Interviewer: The target is peptidyl-tRNA hydrolase: MVLVTRADLKLSKGKLAAQCGHAVMECALRAKKESPRELDRYRREGARKIVCKAADEEALRKILAHAKSAGVIAYLVKDAGHTEIPPGTVTVVGLGPGPRGEIDKITGHLQLMG

The starting minibinder is: SEEYYERLRKEGLIFLKALEKKLDSLDENGHPVTDEIVMEAIDGFTEKLPPAMDVVQELEEAEEAASGNN

Folding the sequences together gives this model.
Amino acid sequence: MVLVTRADLKLSKGKLAAQCGHAVMECALRAKKESPRELDRYRREGARKIVCKAADEEALRKILAHAKSAGVIAYLVKDAGHTEIPPGTVTVVGLGPGPRGEIDKITGHLQLMG
Amino acid sequence: SEEYYERLRKEGLIFLKALEKKLDSLDENGHPVTDEIVMEAIDGFTEKLPPAMDVVQELEEAEEAASGNN
Repeated sequence: MVLVTRADLKLSKGKLAAQCGHAVMECALRAKKESPRELDRYRREGARKIVCKAADEEALRKILAHAKSAGVIAYLVKDAGHTEIPPGTVTVVGLGPGPRGEIDKITGHLQLMG
Repeated sequence: SEEYYERLRKEGLIFLKALEKKLDSLDENGHPVTDEIVMEAIDGFTEKLPPAMDVVQELEEAEEAASGNN
């Protein structure tokens, strides 16, 4: 599973963790409905997550569109606006679980976090 | 059922709000919250798929105990 954050946002560490966790939750829930064997395999293989950075919201939306056209599970997270950023701000896109090769085609060029 | 998934989603979001608040509180109190700590929190939350419900249950139990002016 890959989580793509925005390099142009200065989220607090707590906000970043929560936005990434939201993406993971929504992707996992969809996989449980649509691809339960893929979810089970992902969990058996260690439930690995990779966090990447993309430049801005447009980059996240392009990633979402690419994932949808490739049939990869993806979810775009928007912040509810409870804290330091406006309501509806796009913060994270999550991809997977799914075939690693398909996810890598979408995200393999991005810079890793940490 | 759809009701089951909506409950999981609702409870997961409550947990994520609590996680956000806790990490920001630590950072504000001079406890360094590094990128590594953030990634560990994300891993800890998601390692237990689909058991996000189990984590939410623990938070609810901890909140009752902590808020118990019993």

Designer: All structures and binding changes here come from a model's prediction for each variant, not from measurement.

Interviewer: What does D43N do, in the binder's second helix?

Designer: Computed binding is essentially unchanged. Aspartate and asparagine both only graze target K49, so the charge seems to matter little in this design. The start remains the parent.

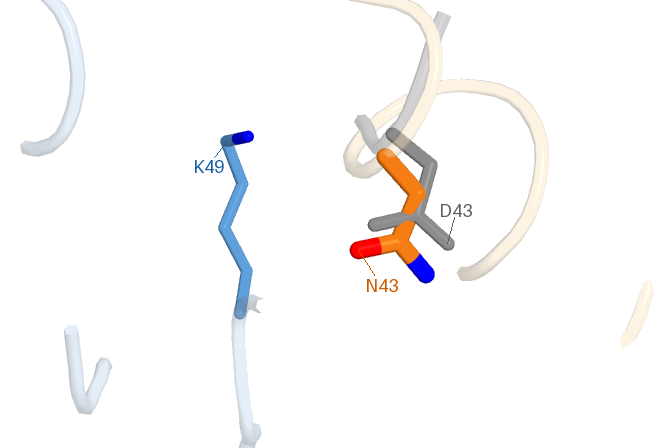
D43N beside target K49, with the old side chain gray, the new one orange and target residues blue. Dashes in these pictures mark polar contacts in a single prediction; some don't hold up in repeat predictions, and the text doesn't count them.

Interviewer: And D24H with L49V, one in each helix?

Designer: The pair ranks worse and is dropped. D24 hydrogen-bonds to target S12 and the G14 backbone, while L49 rests against target A28. Either loss could matter, but the variant has no reliable pose to examine.

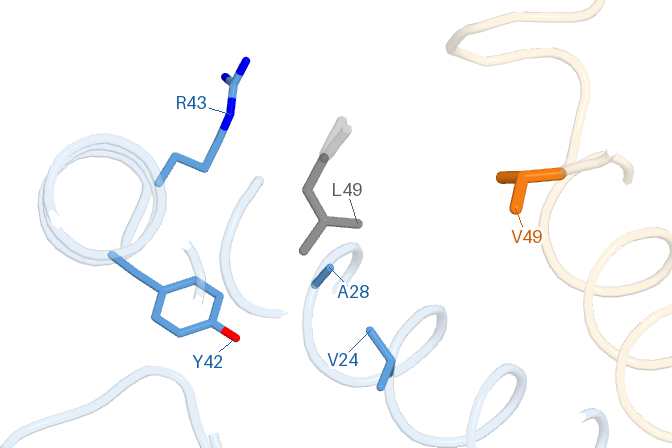
L49V, overlaid on the parent's pose, with target V24, A28, Y42 and R43.

Interviewer: What about I42W, in the second helix?

Designer: It is a large predicted loss. Isoleucine fits against target A17, C20 and K49. Tryptophan is probably too bulky there, though its placement is uncertain.

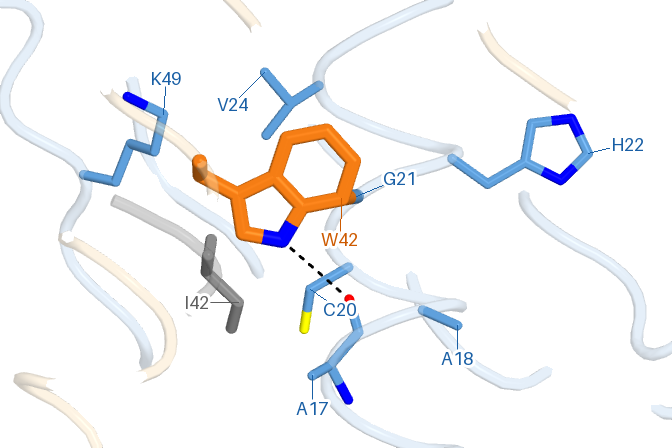
I42W with target A17, C20, K49 and their neighbors.

Interviewer: How does I42V fare alongside R9N, in the first helix?

Designer: Predicted binding is weaker, so the parent stays. R9 lies against target L29 and forms a salt bridge with E26. Asparagine lacks its reach and charge, and valine offers less surface than isoleucine. Both are plausible causes, with no dependable pose to check.

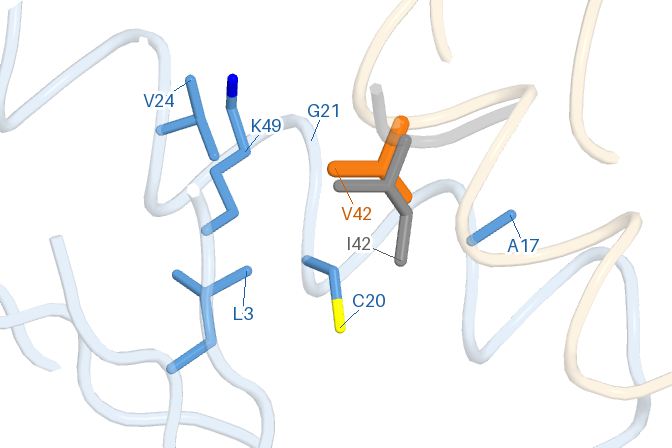
I42V with target A17, C20, K49 and nearby residues.

Interviewer: What happens with L13T, in the first helix?

Designer: It ranks about level and is not kept. Leucine touches target H22 and M25, whereas the shorter threonine reaches only H22. Binder D35 also picks up target G114. The lost M25 contact appears dispensable.

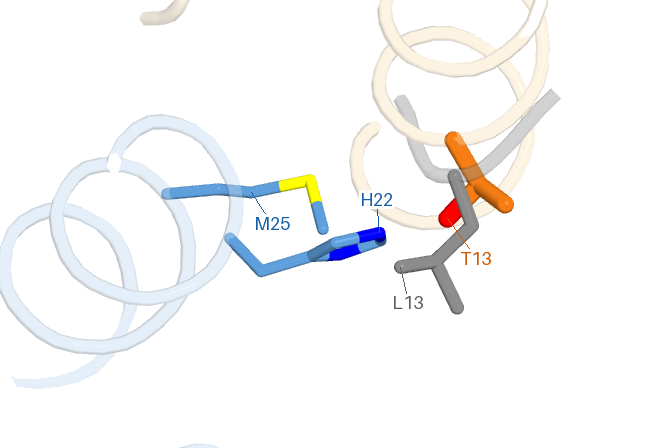
L13T with target H22 and M25.

Interviewer: And E2D with R9Q, in that same helix?

Designer: Computed binding holds steady, and so does the parent. Shortening E2 loses its salt bridge to target K33. Q9 still lies against target E26 and L29, replacing the E26 salt bridge with a hydrogen bond. Neither ion pair looks essential.

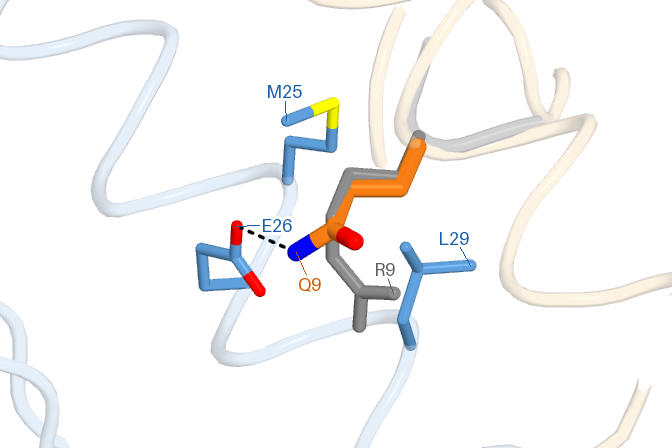
R9Q with target M25, E26 and L29.

Interviewer: What about L8M, in the first helix, with I42Y?

Designer: The combination is predicted to destabilize the complex and is discarded. L8 normally touches target L29. Tyrosine may crowd isoleucine's place by target A17 and C20, but the pose is uncertain and methionine could contribute.

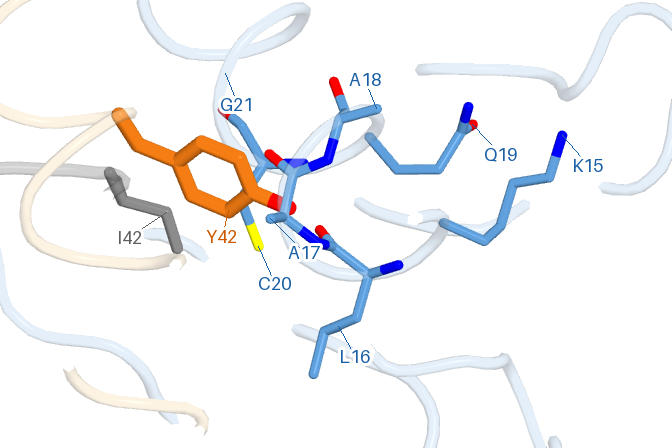
I42Y, overlaid on the parent's pose, with target K15 through G21.

Interviewer: How about L8E with N70Q, at the binder's tail?

Designer: This is a predicted gain and becomes the parent. E8 only brushes target M25 and L29, and neither tail residue makes a lasting contact. Elsewhere, binder E47 gains contact with target A28 and a salt bridge to K32, and the binder's F45 backbone hydrogen-bonds to target K49. Those shifts may help, but neither mutation can take sole credit.

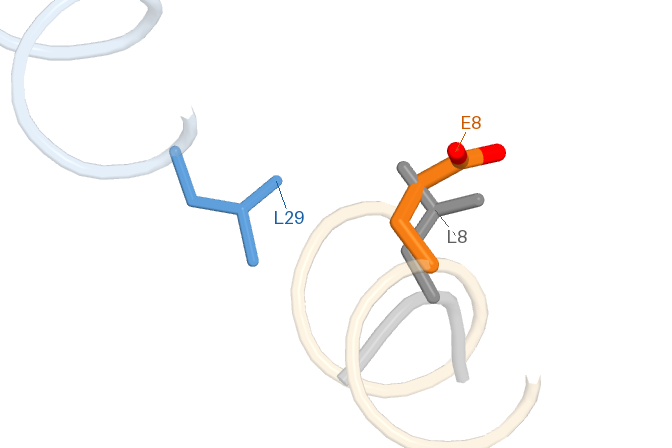
L8E beside target L29.

Interviewer: What do V38W and E47V do in the second helix?

Designer: Computed binding goes down, so neither stays. Tryptophan keeps valine's contacts with target L16 and A17 and adds C20 and V51, but loses K13. V47 gives up glutamate's salt bridges to target K32 and R43, leaving a backbone hydrogen bond to R43. The ring's extra reach apparently does not compensate.

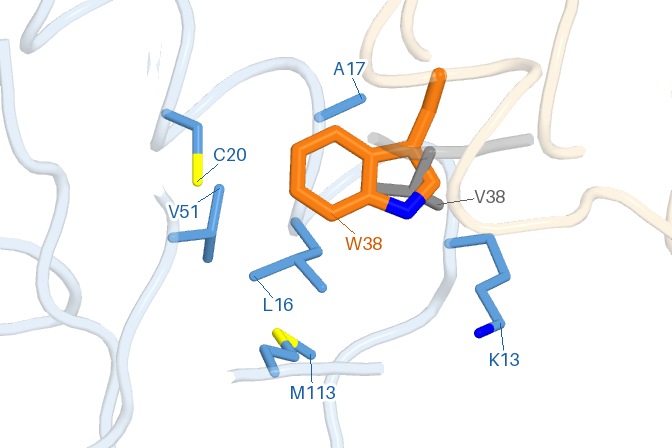
V38W with target K13, L16, A17, C20, V51 and M113.

Interviewer: And Y4N with L16M, in the first helix?

Designer: They rank worse, and the parent stands. Asparagine loses tyrosine's packing and hydrogen bond with target K32. Methionine retains leucine's contacts with target A18 and G21 but misses H22. Thinner packing at either site could be responsible.

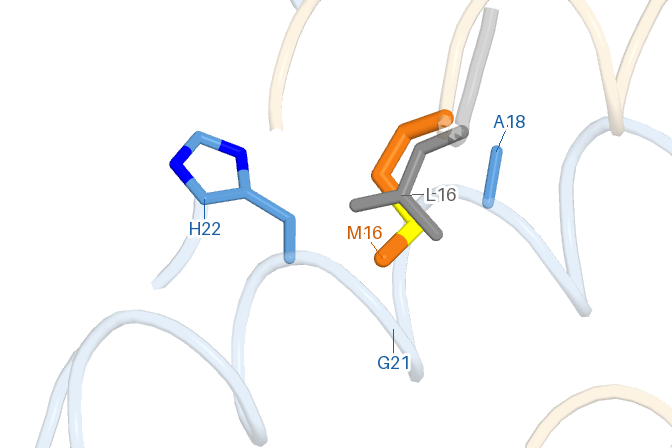
L16M with target A18, G21 and H22.

Interviewer: What does P50F do, in the second helix?

Designer: It is a large predicted gain and is carried forward. The parent's proline has no consistent contact, while phenylalanine lies against target Y42 and R43. Binder D43 also gains a salt bridge to target K49, and binder T46 a hydrogen bond to it. The ring probably covers unused surface, and removing proline may let the helix settle better.

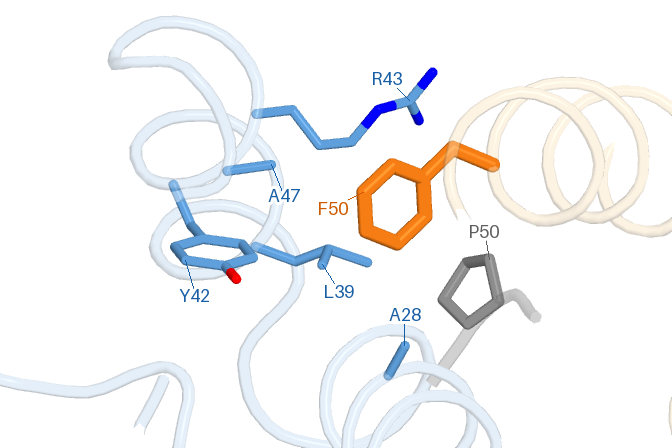
P50F, with the old binder overlaid on the new pose, among target A28, L39, Y42, R43 and A47.

Interviewer: What about E8L with E47R?

Designer: Predicted binding is stronger, making this the parent. The restored L8 only skims target M25 and L29, where E8 skimmed M25. Position 47 now has no lasting contact as either glutamate or arginine. The contacts do not explain the gain.

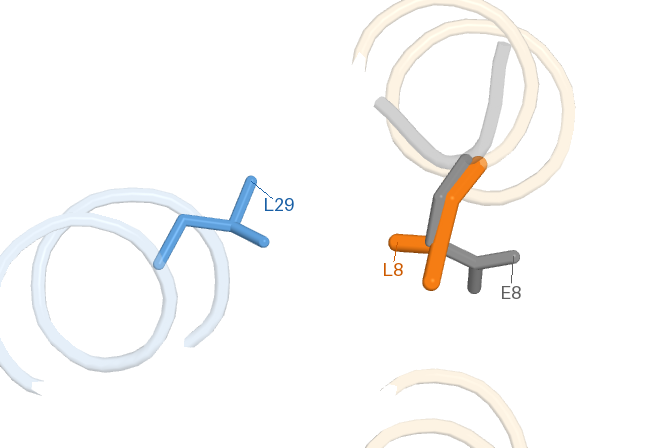
E8L beside target L29.

Interviewer: And E20F with M39S, one in each helix?

Designer: That is a predicted loss, and both are dropped. F20 keeps contact with target G14 and K15 and reaches T83, but cannot form glutamate's salt bridge to K15. Serine loses methionine's packing against target K49, V51 and M113. Either sacrifice could account for it.

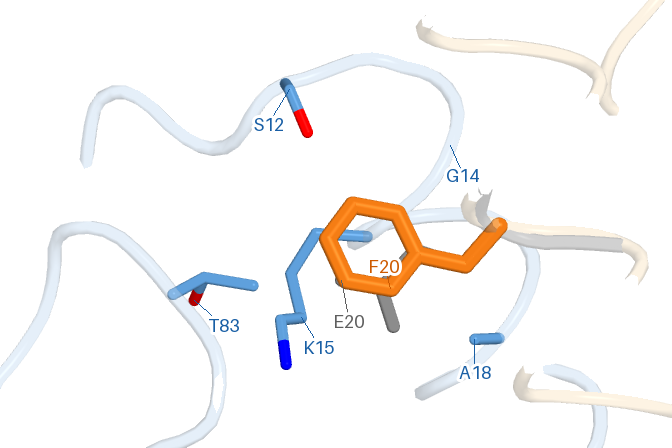
E20F with target S12, G14, K15, A18 and T83.

Interviewer: How do L16F and T46V, in the second helix, compare?

Designer: They rank below the parent. F16 adds target M25 to leucine's contacts, but binder I42 loses target A17 and binder F45 loses G21, perhaps because the ring crowds them. Valine still touches target K49 but lacks threonine's hydrogen-bonding hydroxyl.

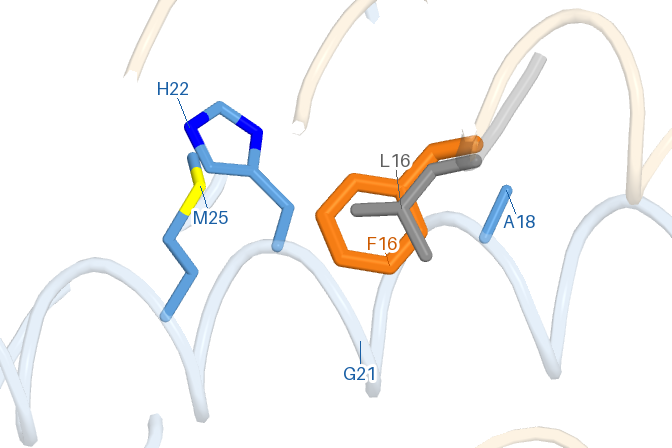
L16F with target A18, G21, H22 and M25.

Interviewer: What happens with I42E?

Designer: Computed binding falls sharply, and no trustworthy pose emerges. Putting a charge against target A17 and C20 is probably costly, even with K49 nearby. With the other variants here, this suggests a need for both isoleucine's size and its nonpolar character.

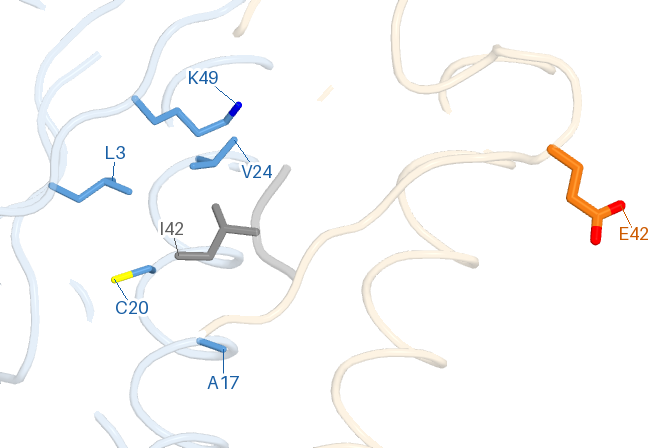
I42E, overlaid on the parent's pose, with target L3, A17, C20, V24 and K49.

Interviewer: And E20P with M53Q, in the second helix?

Designer: The pair ranks far worse. Proline stays near target G14 and K15 but loses the salt bridge and may distort the first helix. M53 packs against target A28, L29 and K32, whereas glutamine only grazes K32, L39 and R43. Binder D54 also loses its salt bridge to target K32. The two effects cannot be separated.

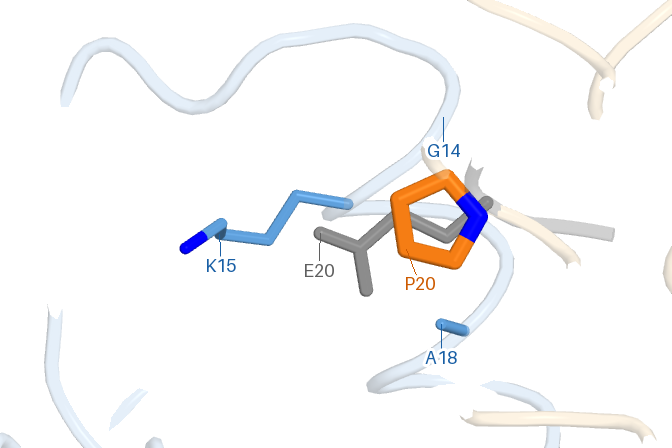
E20P with target G14, K15 and A18.

Interviewer: Which design comes out best overall?

Designer: The one carrying E47R, P50F and N70Q, with L8 restored. It ranks far better than the start, with a confidently predicted interface: SEEYYERLRKEGLIFLKALEKKLDSLDENGHPVTDEIVMEAIDGFTRKLFPAMDVVQELEEAEEAASGNQ

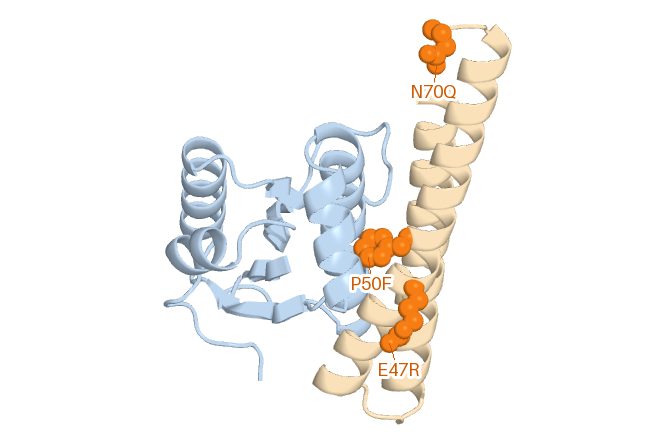
The whole final complex, with the target pale blue, the binder pale orange and side chains that differ from the start as orange spheres.

Interviewer: What does this target want from a binder?

Designer: The predictions favor a closely fitted nonpolar core: isoleucine at binder position 42 against target A17 and C20, and phenylalanine at 50 against target L39, Y42 and R43. Single mutations support both. Paired mutations more tentatively favor keeping binder L16, V38, M39, L49 and M53 for packing.

Around that core, the modelled interface uses polar partners: binder E20 for target K15, D24 for S12 and G14, T46 for K49, and D54 for K32 and R43. Binder positions 2, 9, 13 and 43 tolerate some polar replacements, at least in the starting design. The predictions argue against bulk or charge at 42, and more cautiously against larger rings at 16 and 38 or proline within the contacting helices.